Design review of a minibinder against a Micromonosporaceae anti-sigma factor antagonist

The binder covered a mostly helical surface of an anti-sigma factor antagonist from Micromonosporaceae. Leucine, isoleucine, valine and small side chains formed the middle of this patch, with charged residues around its rim.

Target sequence: MNVSRHDDGAGAVRLALAGELELSTVDQLREHVTREFGTVQRPQQLVIDMAAVTFCDSTGLAALIDARATAADHHADFSVINPSRMTRTIMQVTGLLELLTGADEPCPL

Starting binder, 63 residues: MASRKFSKSEIRFFLEIALLLRDKIEEYRRYYEENGNPELAAEYSRYLDRRDESISELKEALA

Predicted starting complex, target first:
Amino acid sequence: MNVSRHDDGAGAVRLALAGELELSTVDQLREHVTREFGTVQRPQQLVIDMAAVTFCDSTGLAALIDARATAADHHADFSVINPSRMTRTIMQVTGLLELLTGADEPCPL
Amino acid sequence: MASRKFSKSEIRFFLEIALLLRDKIEEYRRYYEENGNPELAAEYSRYLDRRDESISELKEALA
């Protein structure tokens, strides 16, 4: 998995993930998030961009929940953007969509 | 019931994910409650309610 950091301005940092977010790769995300909030210029908003993520399992979702908690601990806004259709569907039907993306949409069930 | 476009094997997969991650959210709720952050604890409590509803809906879809 690759993590690309983008400074989107106004205190917003976007971490663009590419590949698979799962047990063998989630530590890369956790390390990048920890690093962002341990620097002198801590973000006011953390955005996880999943446009290039091809697979995400429960371990991957757990790591996103951890990232949200880290941002909240530092009083930063958090969102996940561009989840694949399958990942978004998993978030919707498992009740994670609002927590991770801020969207409050009806369950598709 | 509005279960459309999902097979029973997909619904079982979603239910497994929902159950596994419920424990993680409960841990965060407890952590924030015990460490003097009732606002975040309440946020996680709302999420737990949402998840329990989702779990119920998934179980009904398997019936």

The structures and every verdict on binding here came from computation, not from experimental measurement.

The binder's first helix laid Phe14, Ile17 and Ala18 across target Ile90, Val93 and Thr94, set Leu21 against target Leu61, Ala62 and Ile65, and reached target Asp66 and Asp73 with Tyr28 and Tyr32. Its second helix met target Leu96 and Leu99 and formed salt bridges to target Arg68, Glu98 and Asp104. All substitutions were in the binder, and each mutant was built on the running best, initially the starting design.

The first mutant, Ser3→Leu, changed a loop residue that had no stable contact with the target. The predicted call was no real difference. Leu3 reached target Val93, while binder Phe6 and Leu58 came away from target Leu109, so the gain and losses may have cancelled.

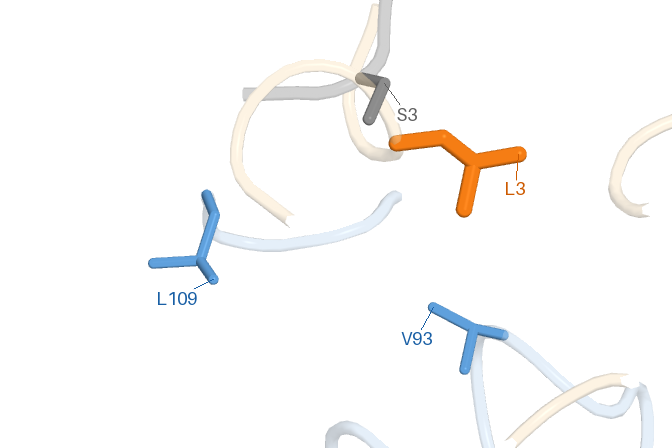
Ser3→Leu beside target Val93 and Leu109, with the old side chain in gray, the new one in orange and target residues in blue. These views use one predicted model apiece and draw its polar contacts as dashes; the text follows the consensus of the predictions, so the two can differ.

Phe13→Leu replaced a first-helix ring that only grazed target Ile90. Against the running best, the mutant was computed to be about equivalent. Leu13 made no lasting contact, suggesting that the ring had contributed little.

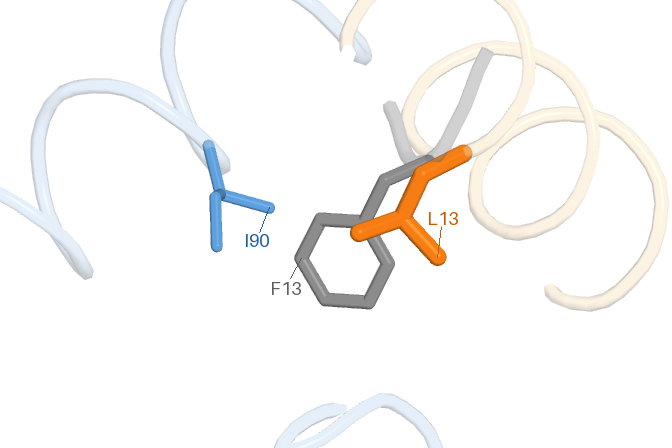
Phe13→Leu beside target Ile90.

Ala2→Trp enlarged a loop residue that rested on target Leu109. Carrying it, the binder was predicted to bind about as well as the running best. Trp2 lay against target Val93 instead, and binder Phe6 and Leu58 lost target Leu109, much the same exchange as with Leu3.

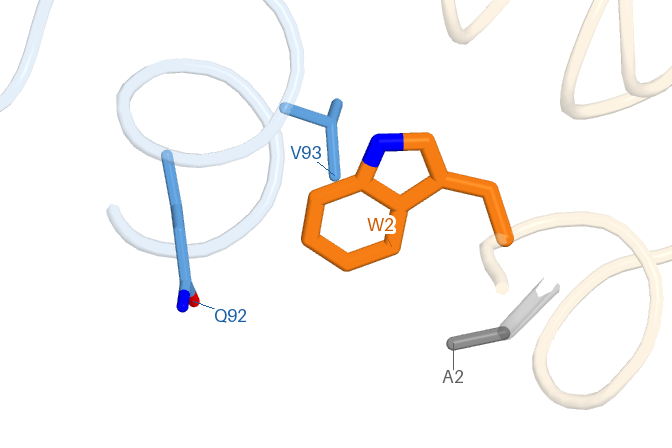
Ala2→Trp near target Gln92 and Val93, with the old binder overlaid on the new pose.

Ala2→Val/Tyr47→Lys altered the same loop residue on target Leu109 and a second-helix tyrosine on target Leu99. The computed verdict was worse. Both new side chains kept those partners, while binder Arg51 gained a hydrogen bond to the backbone of target Gly95 and binder Leu58 lost target Leu109. A flexible, charged lysine may cover a leucine less well than a ring does, but neither substitution was tested alone.

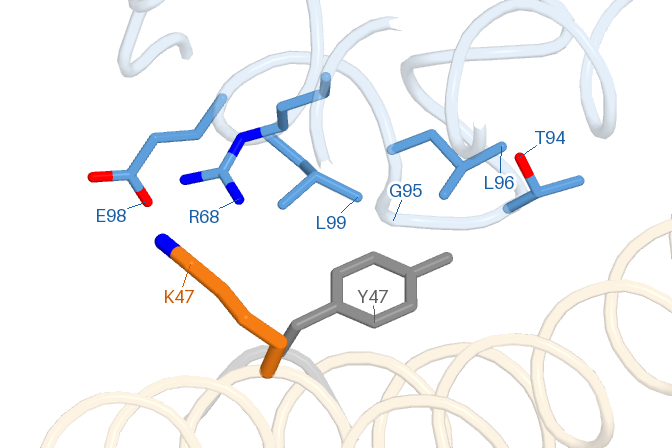
Tyr47→Lys with target Arg68, Leu96, Glu98 and Leu99.

Phe14→Tyr added a hydroxyl to a first-helix ring seated on target Ile90 and Val93. Set against the running best, it was predicted to be roughly equal. Tyr14 kept both partners, and binder Phe6 picked up target Pro108. The site appeared to accommodate the hydroxyl without making use of it.

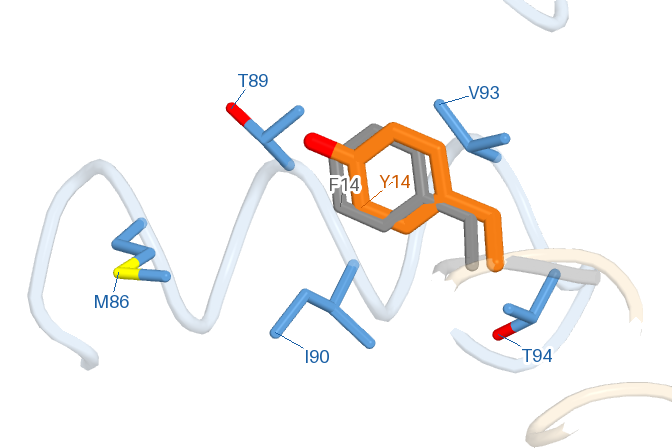
Phe14→Tyr among target Met86, Thr89, Ile90, Val93 and Thr94.

Ala2→Asp put a negative charge where alanine had touched target Leu109. With this substitution, the modelled interaction about matched that of the running best. Asp2 had no stable target partner, binder Phe6 lost target Leu109, and binder Arg50 gained a salt bridge to target Glu105. Tolerance of both aspartate and tryptophan suggested that little depended on position 2.

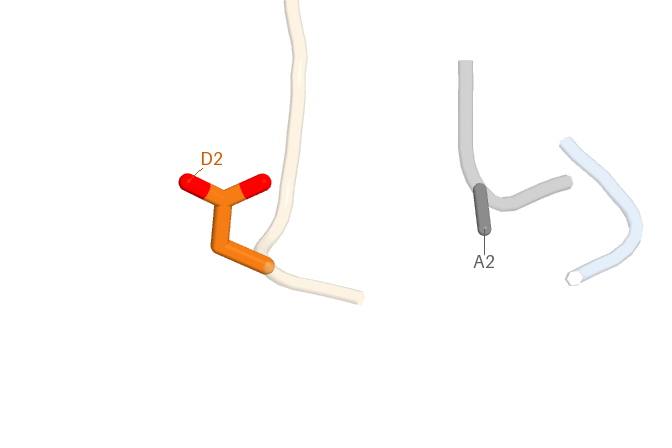
Ala2→Asp, with the old binder overlaid on the new pose and no target residue near enough to draw.

Met1→Pro/Ser3→Leu changed two loop residues, neither in regular contact with the target. The prediction was essentially no change. Pro1 stayed free, and Leu3 again met target Val93 as binder Phe6 and Leu58 left target Leu109. Proline seemed to add nothing to that exchange, and the starting design remained the running best.

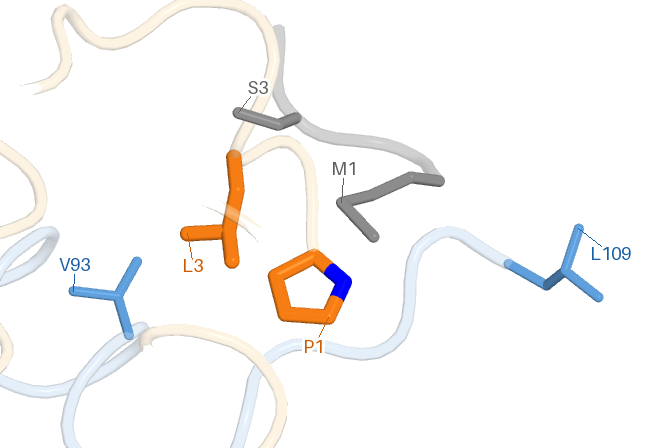
Met1→Pro/Ser3→Leu with target Val93 and Leu109.

Met1→Ser/Tyr32→Trp changed the free first residue and a first-helix tyrosine that lay on target Asp73, hydrogen bonding to it and to the backbone of target Ala69. Compared with the running best, the mutant was predicted to be better, and it was carried forward. Trp32 gave up those hydrogen bonds but covered target Ala69, Ala72 and Asp73, while Ser1 remained free. Binder Tyr47 gained a hydrogen bond to target Arg68, and binder Ile17 lost target Ser58. A broad indole plausibly suits the flat surface left by alanines, although no mutant separated it from Ser1.

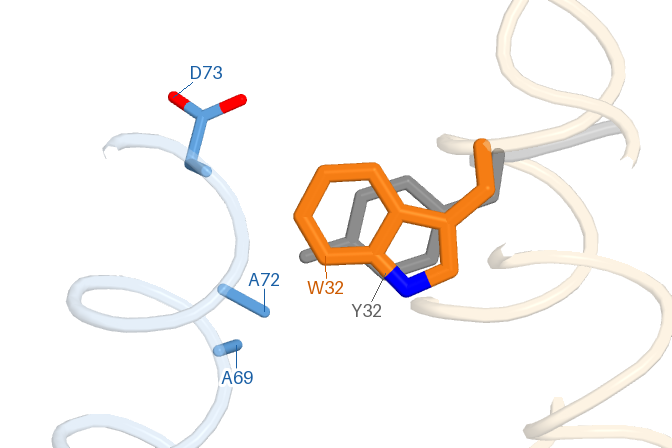
Tyr32→Trp beside target Ala69, Ala72 and Asp73.

Tyr28→Met replaced a first-helix tyrosine that lay across target Ile65, Asp66 and Ala69 and hydrogen bonded to that aspartate. Carrying it, the binder formed a predicted interaction far weaker than that of the running best. Met28 only brushed target Ile65 and Ala69. Binder Phe6, Leu21 and Ile25 lost target Val93, Ile65 and Leu99, respectively, though binder Ile25 gained target Leu96 and binder Tyr44 bonded to target Arg68. The tyrosine probably supplied both a broad packing surface and a polar anchor that methionine could not reproduce.

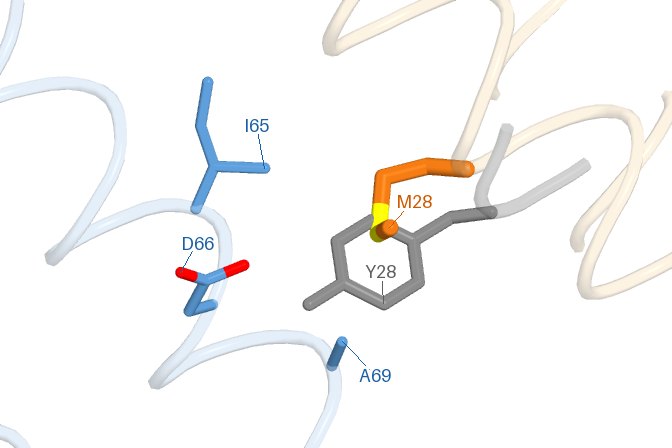
Tyr28→Met beside target Ile65, Asp66 and Ala69.

Arg4→Ser/Ala18→His changed a loop residue with no regular partner and a first-helix alanine against target Thr94. The predicted call was worse. Ser4 stayed free, while His18 touched target Val93 and Thr94 and hydrogen bonded to the valine's backbone. Among other shifts, binder Phe14 lost target Ile90 and binder Ile25 lost target Leu99. Histidine may have been too bulky for this close approach, though removing Arg4 could also have mattered.

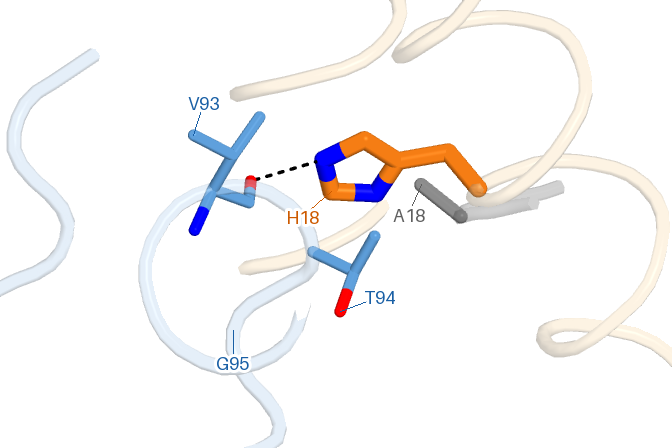
Ala18→His beside target Val93, Thr94 and Gly95.

Tyr28→Ile/Glu57→Tyr replaced the ring on target Ile65, Asp66 and Ala69, along with a second-helix glutamate that skimmed target Cys107. Against the running best, the pair was computed to be worse. Ile28 retained target Ile65 and Ala69 but neither touched nor bonded to target Asp66, and Tyr57 only grazed target Pro108 and Leu109. This was consistent with a need for tyrosine at 28, without isolating it.

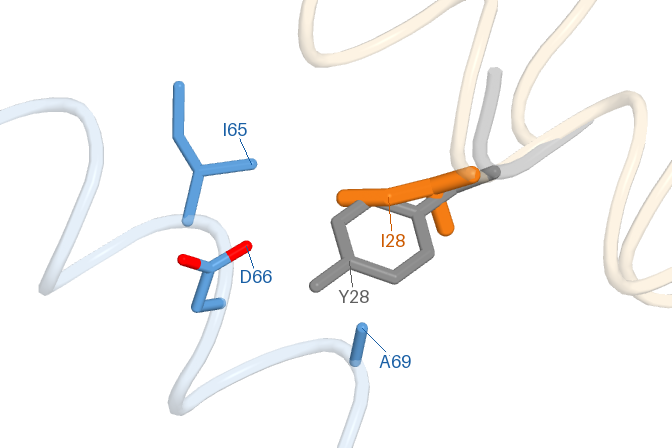
Tyr28→Ile beside target Ile65, Asp66 and Ala69.

Leu40→Tyr/Ser54→Tyr enlarged second-helix residues resting on target Ala72 and Thr94, respectively. With both, the binder was expected to bind more weakly than the running best. Tyr40 kept target Ala72 and added hydrogen bonds to its backbone and to target His75. Tyr54 left target Thr94 for Gly95 and Cys107, and binder Ile25 lost target Ile65. The extra bulk at either site may have disturbed the fit by more than the new bonds repaid.

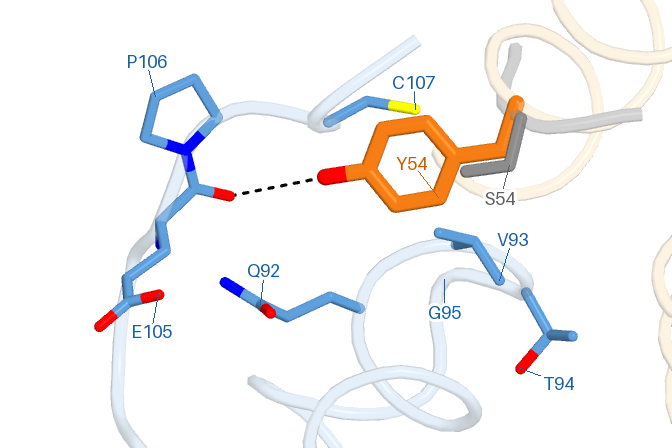
Ser54→Tyr with target residues including Val93, Thr94, Gly95 and Cys107.

Tyr47→Leu/Leu58→Lys replaced a tyrosine that bonded to target Arg68 and lay on target Glu98 and Leu99, plus a second-helix leucine on target Leu109. The modelled verdict was worse. Leu47 kept only target Leu99, and Lys58 hydrogen bonded to the backbone of target Val93. Binder Tyr44 took up target Arg68, but binder Ile25 lost target Ile65 and Leu99. Both mutants lacking Tyr47 had fallen behind, hinting that its ring mattered, though each carried a second substitution.

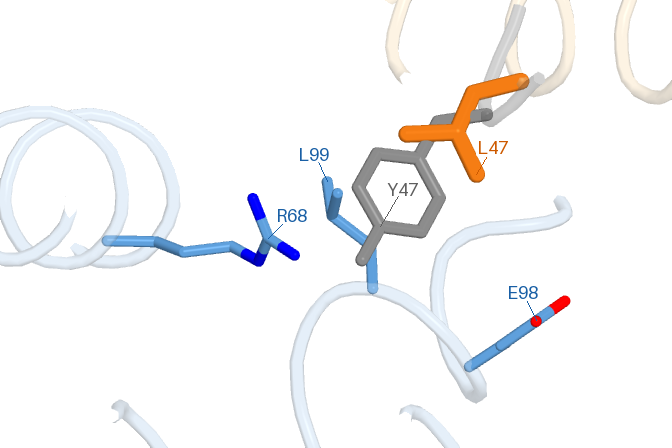
Tyr47→Leu beside target Arg68, Glu98 and Leu99.

Asn37→Arg changed a residue in the loop between the helices that had no lasting target contact. Relative to the running best, it was predicted to be better and was kept. Arg37 hydrogen bonded to the backbone of target Ala72. Binder Tyr31 and Tyr44 gained bonds to target Asp73 and Arg68, while binder Phe6 and Ile25 lost target Leu109 and Ile65. Arginine's length probably let it reach a backbone carbonyl that asparagine could not.

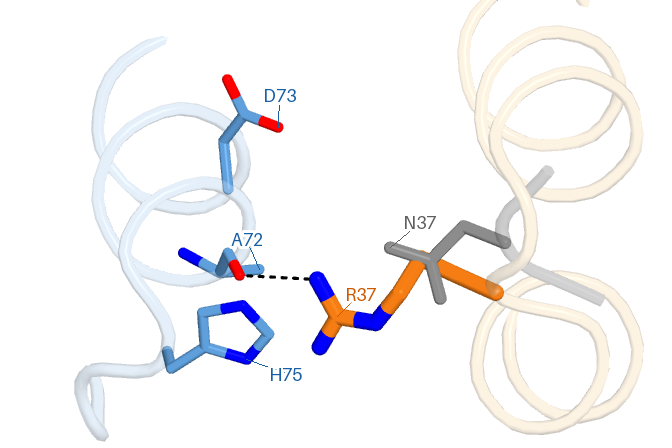
Asn37→Arg near target Ala72, Asp73 and His75.

Arg51→Met replaced a second-helix arginine that by then rested only on target Gly95. Carrying it, the binder formed a predicted interaction far stronger than that of the running best, and the substitution was retained. Met51 covered target Gly95 and Leu96. Binder Leu21 also reached target Leu96 and binder Ile25 regained target Ile65, although binder Tyr31 lost its bond to target Asp73. Methionine likely removed a charge from a greasy site and let the neighbouring side chains close around it.

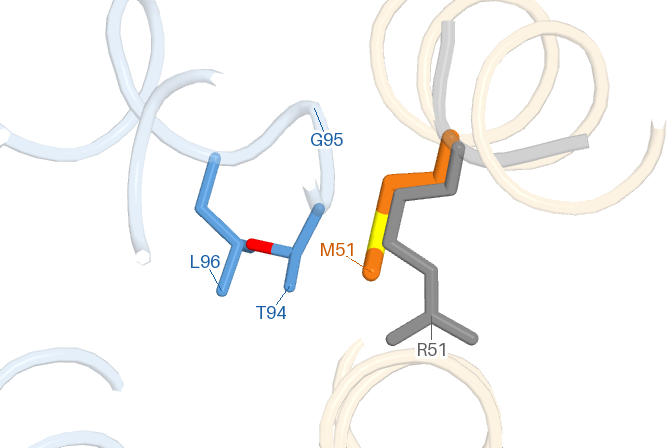
Arg51→Met beside target Thr94, Gly95 and Leu96.

Ile25→Val/Asn35→Ala shortened two first-helix residues, the isoleucine touching target Ile65 and Leu99 and the asparagine having no stable partner. The computed call was no appreciable difference. Val25 held target Ile65 but not Leu99, and Ala35 remained free. A slightly smaller nonpolar side chain appeared sufficient, but the running best kept Ile25.

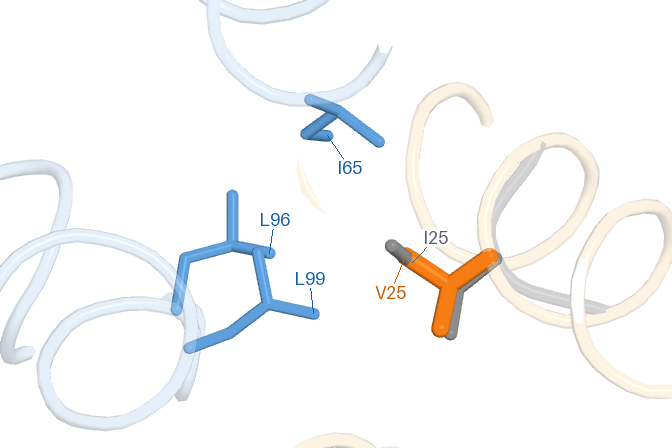
Ile25→Val among target Ile65, Leu96 and Leu99.

Ile25→Thr/Leu58→Trp changed the same isoleucine on target Ile65 and Leu99, and a leucine that now just brushed target Val93. Against the running best, the mutant was predicted to be worse. Thr25 made only glancing contact with target Ile65, Leu96 and Leu99. Trp58 lay on target Val93 and bonded to its backbone, but binder Phe6, Phe14 and Ser54 lost target Thr89, Ile90 and Thr94, respectively. Threonine is close to valine in size, so its polarity was one plausible cause, and crowding by tryptophan another.

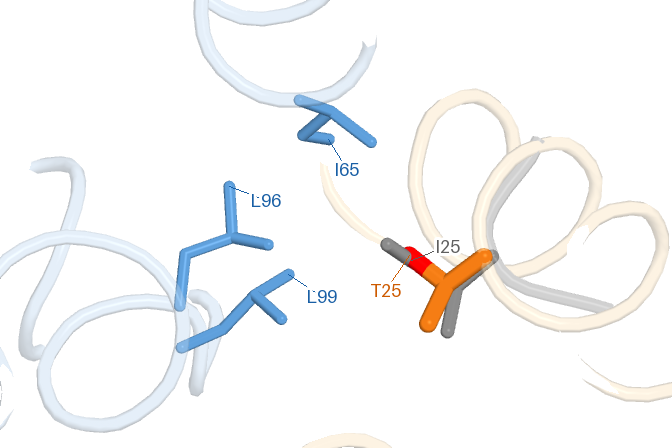
Ile25→Thr among target Ile65, Leu96 and Leu99.

Tyr28→Ser put a short hydroxyl-bearing side chain in place of the tyrosine that spanned target Ile65, Asp66 and Ala69. With it, modelled binding was weaker than that of the running best. Ser28 scarcely reached target Ala69 and made no bond to target Asp66. A hydroxyl apparently helped here only with a ring to carry it to the target.

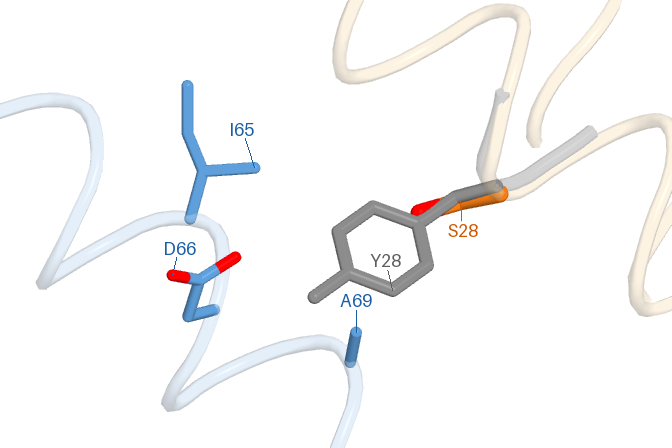
Tyr28→Ser beside target Ile65, Asp66 and Ala69.

Ser3→Leu/Lys5→Gln changed two loop residues without persistent target contacts. The predicted call was about the same, and the running best stood. Leu3 again found target Val93, this time as binder Phe6 lost it, and Gln5 stayed free. The leucine once more seemed to trade one contact for another.

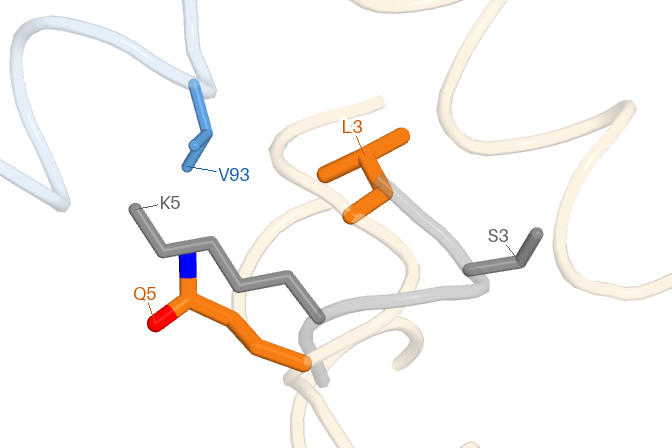
Ser3→Leu/Lys5→Gln with target Val93, the old binder overlaid on the new pose.

The best design overall carried Met1→Ser/Tyr32→Trp/Asn37→Arg/Arg51→Met. It was predicted to bind far better than the starting design, and its interface was modelled with confidence.

Final binder: SASRKFSKSEIRFFLEIALLLRDKIEEYRRYWEENGRPELAAEYSRYLDRMDESISELKEALA

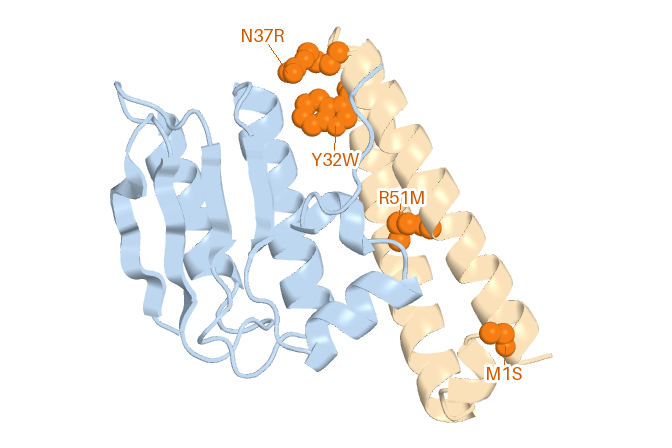
The final complex, with the target in pale blue, the binder in pale orange and side chains that differ from the start as orange spheres.

The predictions favored a nonpolar center, with binder Leu21, Ile25 and Met51 together covering target Ile65, Leu96 and Leu99. Methionine was much preferred to arginine at binder position 51, and either isoleucine or valine served at 25. Binder position 28 favored tyrosine, which combined packing with a hydrogen bond to target Asp66. Binder Phe6, Phe14, Ile17 and Ala18 covered the target helix from Thr89 to Thr94, with tyrosine also acceptable at 14. Positions 6, 17 and 21 were never varied, so their roles were inferred from contacts alone.

At the rim, the predictions favored a long hydrogen bond donor at binder position 37 and, on the evidence of paired substitutions, tryptophan at 32 and tyrosine at 47. Binder Lys24, Glu43 and Arg50 kept untested salt bridges to target Asp66, Arg68 and Glu98. Single substitutions near the binder's N terminus brought no predicted gain. The models argued against replacing Tyr28 and, less certainly, against a polar residue at 25 or bulk at 18 and 54. New hydrogen bonds from positions 18, 40 and 58 all came in mutants that lost packing elsewhere and were predicted to bind less well, so the predictions favored adding such bonds only where the existing fit could largely be preserved.